Biochemist: Which surface of the target, bacterial ribonuclease H, does this 63-residue minibinder cover?

The target is: MTGVVEIFTDGACSGNPGPGGWGALLRCGAHEREIAGGEAVTTNNRMELLAAIKALEVLKRRSVVRLYTDSQYVQRGVEEWMAGWKAKGWPKRIKNQDLWLRLDALTAQHDVRFLWVRGHAGHPENERADALARSAIGG

The starting binder is: QNVYSKFTKEEFEEQYEAAKEWKKDNGIIGKMTRSEVKHALKYHGFSWQSDKVIDRLLKRINQ

Predicted structure:
């Protein structure tokens, strides 16, 4: 497998907190892989983070990755906030630190570019990821 | 009371304290705006909040 790995992620939650699911589509050339999972009690933010984490964990070797998400929380955390959180030693009140630490380690293992998409804008790959997430709600 | 509703007094207090901390850290002396409260909650990782919850936080923060 050569070239860029494209990853399309989505998270869904039927309550906040409440039952949730995550989904991802991985694509490299002609190869595609779909993954999904769920939890009985979680939040939308945790599912959005977990979708990215689980997708990156699938990769068996260091890869060049384009990761698409419609989550402003994931976007701003990666682009704006995480450097400051790390420099301060992870302030205690910041939620989801367990997942942020996992994501940080994975983005150090790969060459990952986060790309932002407007949710519900008719992107077929994001619609597939959304369907995976919704079908997995509650685990 | 709705048993499967999980927005508790403890969750409200936690969000209030997070918004206060953000206000202090960003040097806001006067009243916070709705946008600032929403941003402070997102920054700390809190899930989506209804307009009612945001209004309650604003009222308490701004007294």
């Amino acid at each position: 497998m050569t070239g860029v790995v494209e990853i399309f992620t989505d998270g869904a939650c039927s309550g906040n907190p409440g039952p949730g699911g995550w989904g991802a589509l991985l694509r490299c050339g002609a190869h595609e892989r779909e993954i999904a999972g769920g939890e009985a009690v979680t939040t939308n933010n945790r599912m959005e983070l977990l979708a990215a984490i689980k997708a990156l964990e699938v990769l068996k070797r260091r890869s060049v990755v384009r990761l698409y998400t419609d989550s402003q929380y994931v976007q701003r955390g990666v682009e704006e906030w995480m450097a400051g959180w790390k420099a301060k030693g992870w302030p205690k009140r910041i939620k989801n630190q367990d997942l942020w630490l996992r994501l940080d380690a994975l983005t150090a293992q790969h060459d990952v570019r986060f790309l932002w998409v407007r949710g519900h804008a008719g992107h077929p790959e994001n619609e597939r990821a959304d369907a995976l997430a919704r079908s997995a709600i509650g685990g | 009371q709705n048993v499967y509703s999980k927005f508790t007094k403890e969750e409200f207090e936690e969000q209030y304290e997070a918004a206060k901390e953000w206000k202090k850290d960003n040097g806001i002396i006067g009243k916070m705006t709705r946008s600032e409260v929403k941003h402070a909650l997102k920054y700390h990782g809190f899930s989506w909040q209804s307009d009612k919850v945001i209004d309650r936080l604003l009222k308490r923060i701004n007294q």

Structural biologist: It covers a helical patch bearing aromatic side chains, along with neighbouring polar and basic loops. All structures and outcomes here are computed predictions, untested by experiment.

Biochemist: What does Lys42Met do in the binder's second helix?

Structural biologist: It outperforms the start in silico and becomes the running best. Lysine hydrogen-bonds to the target's Gln72 and rests against Trp81. Methionine nestles among target residues Gln72, Tyr73, Arg76 and Trp81, where an uncharged, greasy chain probably fits better.

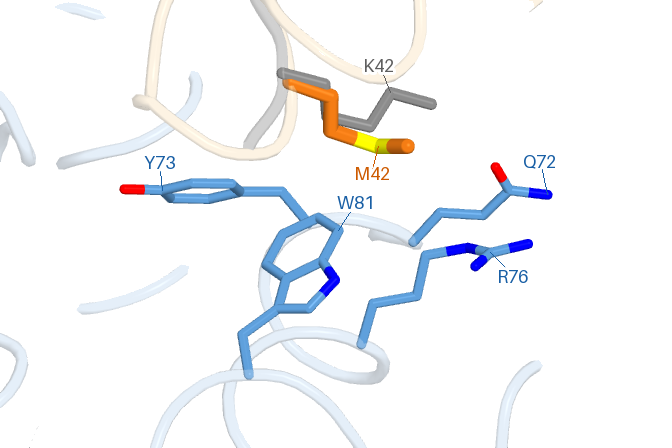
Lys42Met beside target Gln72, Tyr73, Arg76 and Trp81, with the old side chain gray, the new one orange and target residues blue. Only one of the repeated predictions is pictured each time, with dashes for its possible hydrogen bonds; a bond that most other predictions lack is treated as absent in the text.

Biochemist: And His39Asp+His44Tyr, in the same helix?

Structural biologist: The modelled interface improves, and both swaps carry forward. Position 39 trades packing against the target's Arg76 and Trp81 for a salt bridge with Arg76. Tyr44, like histidine, lies against target Arg93 and Ile94 and shares a backbone hydrogen bond with Lys95. Either swap could be responsible.

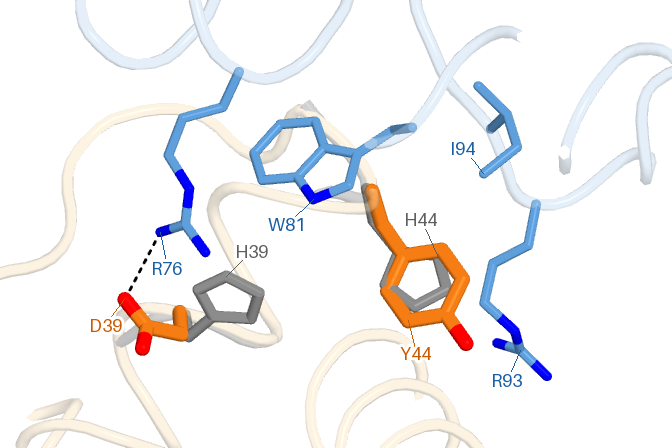
His39Asp+His44Tyr with target Arg76, Trp81, Arg93 and Ile94.

Biochemist: What about Glu14Lys, in the first helix?

Structural biologist: Predicted binding is about level, so the running best stands. A salt bridge to the target's Lys95 gives way to a faint contact with Arg93, suggesting that this bridge is dispensable.

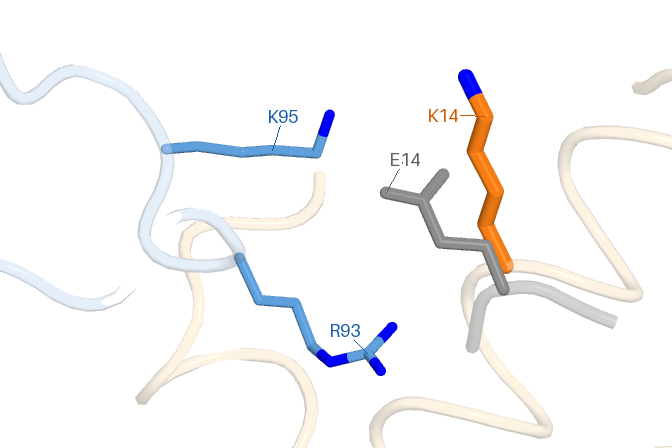
Glu14Lys with target Arg93 and Lys95.

Biochemist: How does Tyr44Asp+Gly45Tyr fare, where the second helix becomes a loop?

Structural biologist: It underperforms badly in silico, and the binder cannot be placed reliably. Aspartate removes the ring that meets target Arg93 and Ile94, while tyrosine may crowd the space by target Asn45 and Tyr73. Both explanations are inferences.

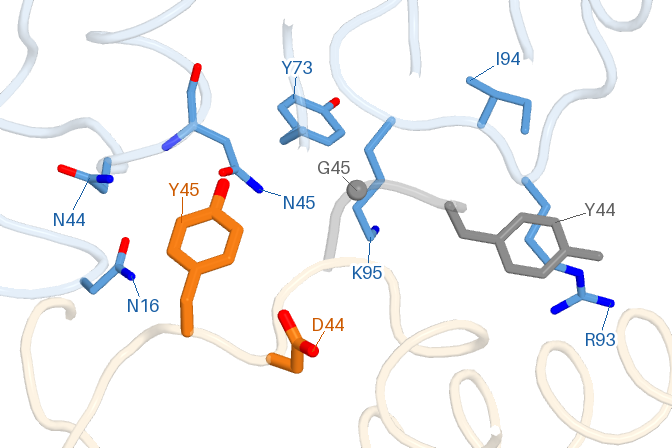
Tyr44Asp+Gly45Tyr laid onto the earlier pose, near target Asn45, Tyr73, Arg93 and Ile94.

Biochemist: And the loop swaps Ser5Asp+Ser47Met?

Structural biologist: The modelled interface holds steady, and neither is kept. Position 5 has no lasting target contact either way. Ser47 grazes the target's Asn16 and Thr43, whereas methionine leans on Asn16 and Pro17 without evident benefit.

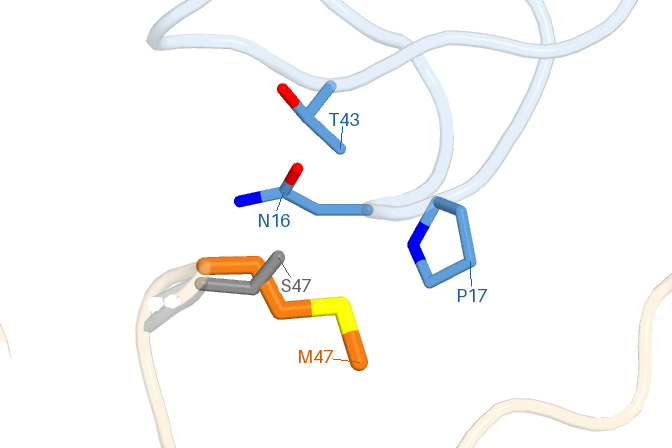
Ser47Met with target Asn16, Pro17 and Thr43.

Biochemist: What happens with Glu14Trp+Phe46Glu?

Structural biologist: The pair is predicted to diminish binding. Trp14 rests on target Arg93, giving up the bridge to Lys95. In the binder's loop, Glu46 contacts that lysine as phenylalanine does, and adds a salt bridge. Since position 14 tolerates lysine, I suspect the lost ring at 46, though the swaps are not separated.

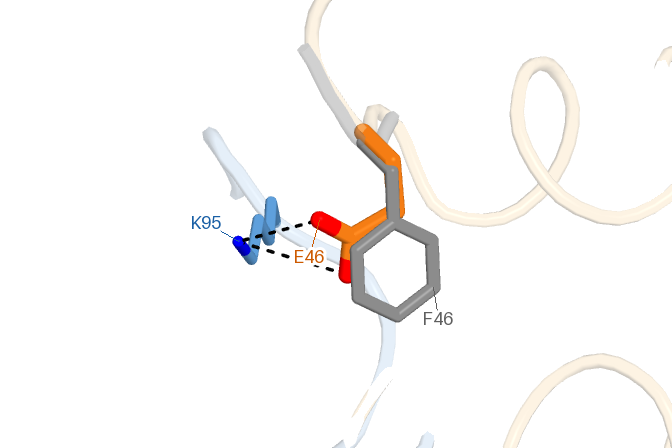
Phe46Glu with target Lys95.

Biochemist: Back in the second helix, what of Asp39Glu+Tyr43Leu?

Structural biologist: The modelled interface deteriorates sharply. Glu39 retains the bridge to target Arg76. Tyr43 fits against the target's Trp81, Trp85 and Ile94 and hydrogen-bonds to Trp85, but leucine keeps only the tryptophan packing. The binder's Met42 also loses target Gln72 and Tyr73, so the helix may sit less snugly.

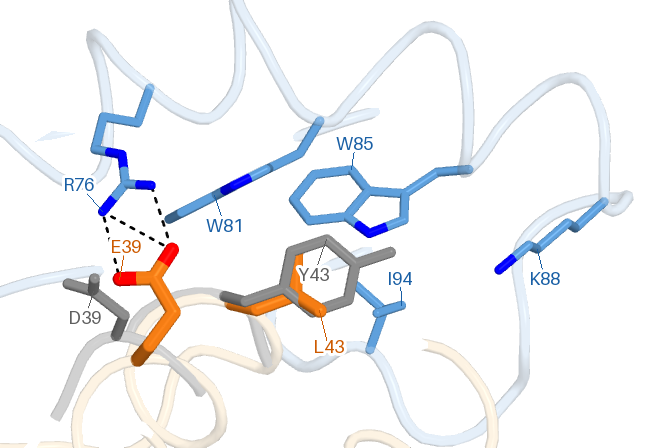
Asp39Glu+Tyr43Leu with target Arg76, Trp81, Trp85 and Ile94.

Biochemist: And the round with Tyr4Ala+Glu17Ser?

Structural biologist: It roughly ties the running best in silico and is set aside. Loop position 4 has no persistent target contact before or after. In the first helix, Ser17 hydrogen-bonds to target Arg93, which glutamate only skims, and the binder's Trp48 settles against target Asn16, with no net gain.

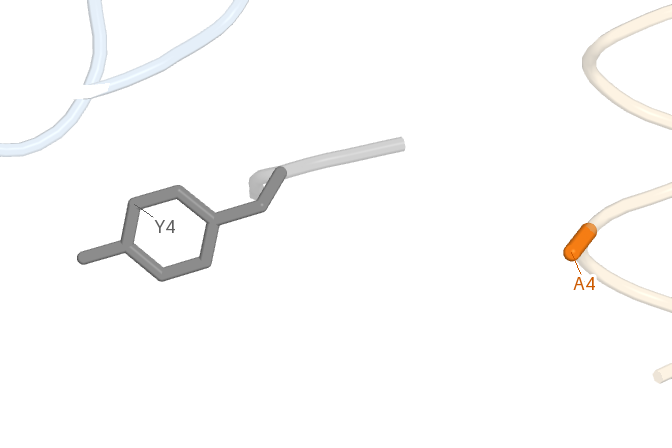
Tyr4Ala, with the old binder laid onto the new pose and no target residue close enough to draw.

Biochemist: What does Phe46Tyr do alone?

Structural biologist: Predicted binding hardly changes, so phenylalanine stays. Both rings lie along the target's Lys95, and an added backbone hydrogen bond to target Asn45 brings no apparent advantage.

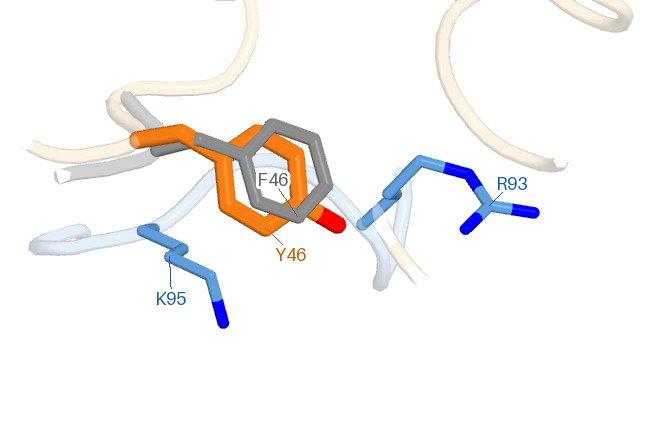
Phe46Tyr with target Arg93 and Lys95.

Biochemist: How about Val3Asp+Gly45Pro, both in loops?

Structural biologist: That variant severely underperforms in silico, with no trustworthy placement. Val3 has no regular target partner, while Gly45 brushes target Asn45, Tyr73, Lys95 and Asn96. Proline is the likelier cause, since it adds bulk and restricts the backbone.

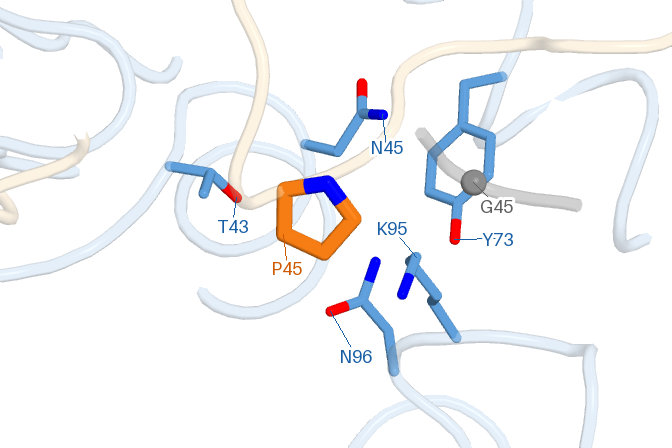
Gly45Pro laid onto the earlier pose, near target Asn45, Tyr73, Lys95 and Asn96.

Biochemist: And Tyr44Arg?

Structural biologist: It is predicted to diminish binding. Arginine keeps the backbone bond to target Lys95 and hydrogen-bonds to Arg93's backbone, but loses Ile94. The binder's Ala18 also parts from target Arg93. Lost packing and repulsion between the neighbouring arginines probably outweigh the new bond.

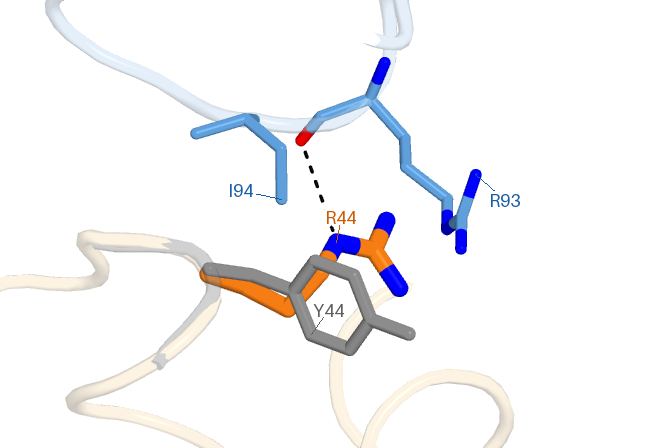
Tyr44Arg with target Arg93 and Ile94.

Biochemist: What comes of Val3Tyr+Tyr43Trp?

Structural biologist: The modelled interface deteriorates greatly. Position 3 still does not engage the target. Trp43 preserves packing with target Trp81, Trp85 and Ile94 but lacks the hydrogen bond to Trp85, suggesting that tyrosine's hydroxyl, size or both matter.

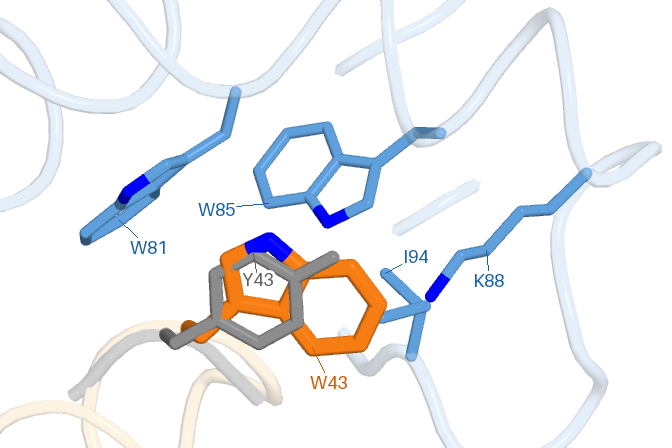
Tyr43Trp with target Trp81, Trp85, Lys88 and Ile94.

Biochemist: And Tyr43Leu+Ser47Asp?

Structural biologist: In silico, it underperforms. Leucine again loses target Ile94 and the bond to Trp85. Where serine makes only glancing contact, Asp47 meets target Asn16 and Asn45 and hydrogen-bonds to Thr43 and the backbones of Asn44 and Asn45. That may soften the loss, although the earlier leucine round also differs at 39.

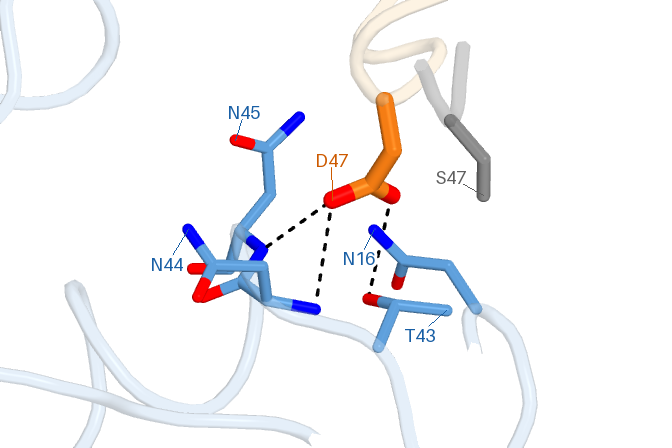
Ser47Asp with target Asn16, Thr43, Asn44 and Asn45.

Biochemist: Where does Val3Ile+Phe46Trp land?

Structural biologist: About even in silico, leaving the running best unchanged. Position 3 remains uninvolved, and tryptophan takes over the packing against target Lys95. The binder's Glu14 loses its bridge to that lysine, again at no obvious cost.

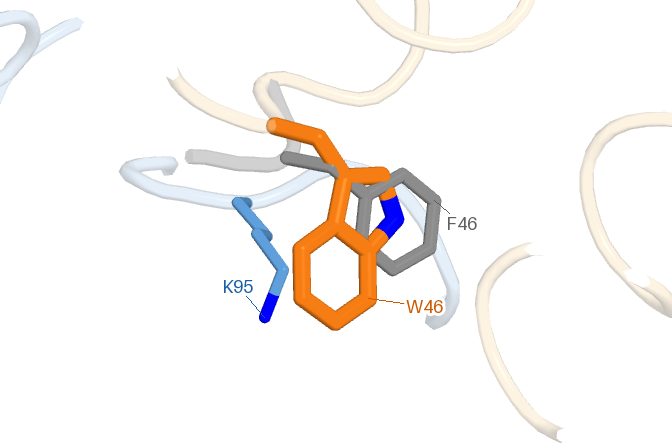
Phe46Trp with target Lys95.

Biochemist: What about Phe7Pro+Trp48Pro, in the loops?

Structural biologist: Together they are predicted to boost binding, and both join the running best. Position 7 has no stable target contact either way, and 48 loses its light touch on target Asn16, while the binder's Ser5 gains a hydrogen bond to that residue's backbone. The prolines might stiffen the loops, but their own contacts do not explain the gain.

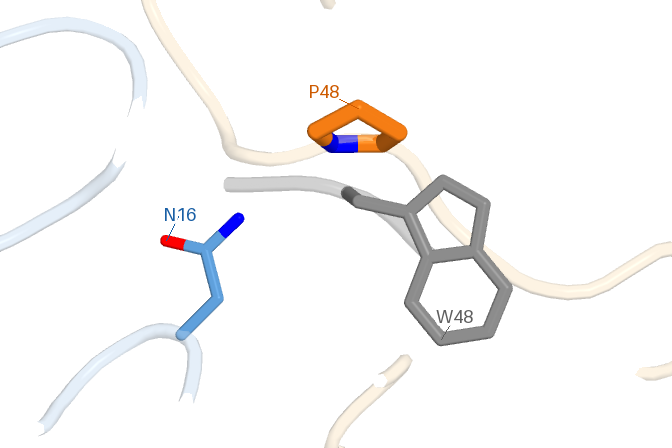
Trp48Pro with target Asn16.

Biochemist: And Ala18Lys+Glu21Arg, in the first helix?

Structural biologist: This pair underperforms by a wide margin in silico. Lys18 contacts target Arg93 as alanine does, but Arg21 replaces a salt bridge to it with a like charge. The binder's Ser5 also loses its bond. Repulsion is a plausible cause.

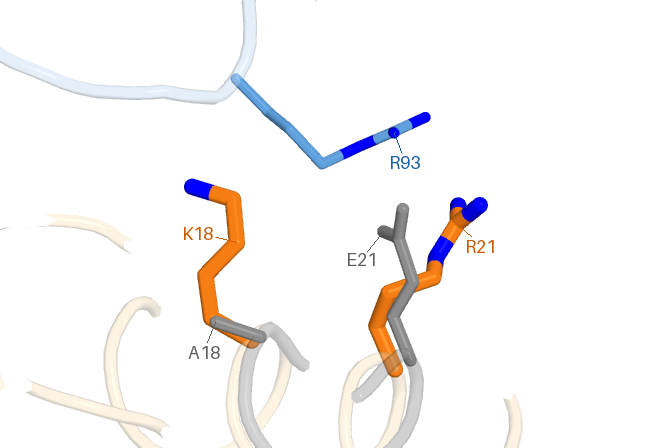
Ala18Lys+Glu21Arg with target Arg93.

Biochemist: How does Glu21Arg+Tyr44Leu compare?

Structural biologist: It is predicted to diminish binding greatly. Arg21 again puts positive charge beside target Arg93. Leu44 keeps the contact with target Arg93 and the backbone bond to Lys95 but misses Ile94, and the binder's Ala18 loses its packing. Both swaps may contribute.

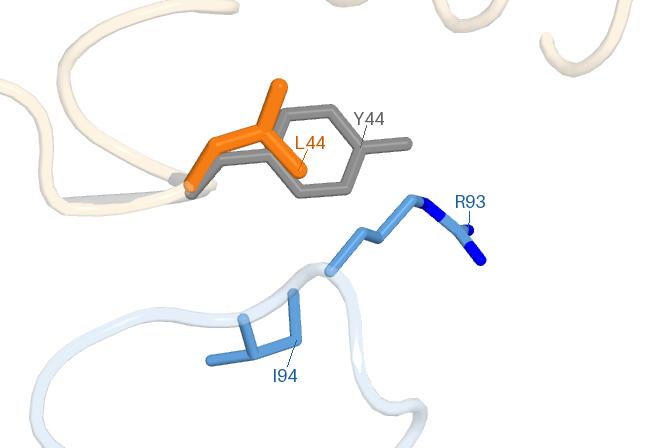
Tyr44Leu with target Arg93 and Ile94.

Biochemist: And Gly45Asp+Ser47Gln?

Structural biologist: The modelled interface deteriorates. In the running best, Gly45's backbone hydrogen-bonds to target Asn45, and Ser47 to target Asn16. Asp45 bonds to target Asn45, Lys95 and Asn96 and presses against Tyr73, while Gln47 merely grazes target Asn16. Binder residues Ser5, Glu14 and Tyr44 lose their polar links to the target, so accommodating aspartate may shift the binder.

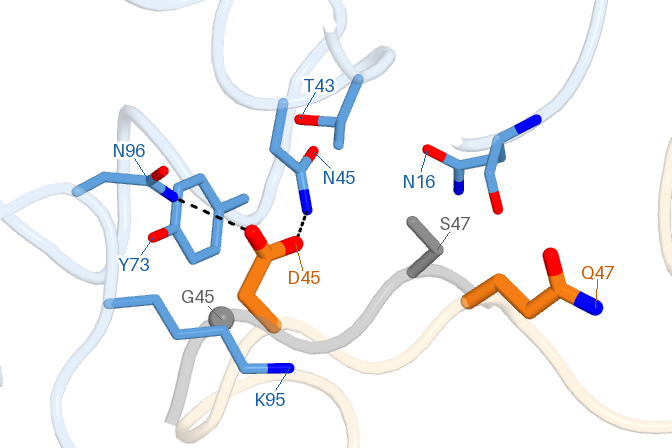
Gly45Asp+Ser47Gln with target Asn16, Asn45, Tyr73, Lys95 and Asn96.

Biochemist: Which design is best overall?

Structural biologist: The one carrying Phe7Pro+His39Asp+Lys42Met+His44Tyr+Trp48Pro, which far outperforms the start in silico and has a confidently predicted interface.

Its sequence is: QNVYSKPTKEEFEEQYEAAKEWKKDNGIIGKMTRSEVKDALMYYGFSPQSDKVIDRLLKRINQ

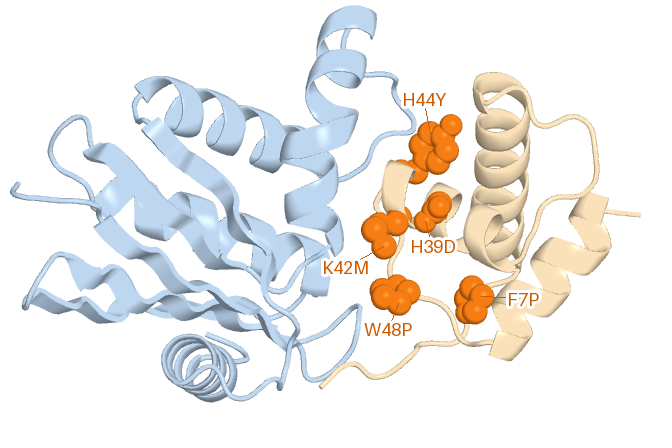
The final complex, with the target pale blue, the binder pale orange and side chains that differ from the start as orange spheres.

Biochemist: So what does this target want from a binder?

Structural biologist: The predictions favor an interface centred on the binder's second helix. That means hydrophobic Met42 against target Tyr73 and Trp81, Tyr43 packing among the target's tryptophans and bonding to Trp85, and a ring at 44 spanning target Arg93 and Ile94. Around these, they favor acids at binder positions 21 and 39, facing target Arg93 and Arg76 respectively. In the loops, they favor glycine at 45, an aromatic at 46 along target Lys95, and prolines at 7 and 48, supported only as a pair.

Binder positions 14 and 47 appear more forgiving. The swaps to avoid, judging mostly from paired changes, put positive charge at 18, 21 or 44, replace Tyr43, strip the ring from 44 or 46, or enlarge Gly45. Extra contacts alone do not guarantee better predicted binding.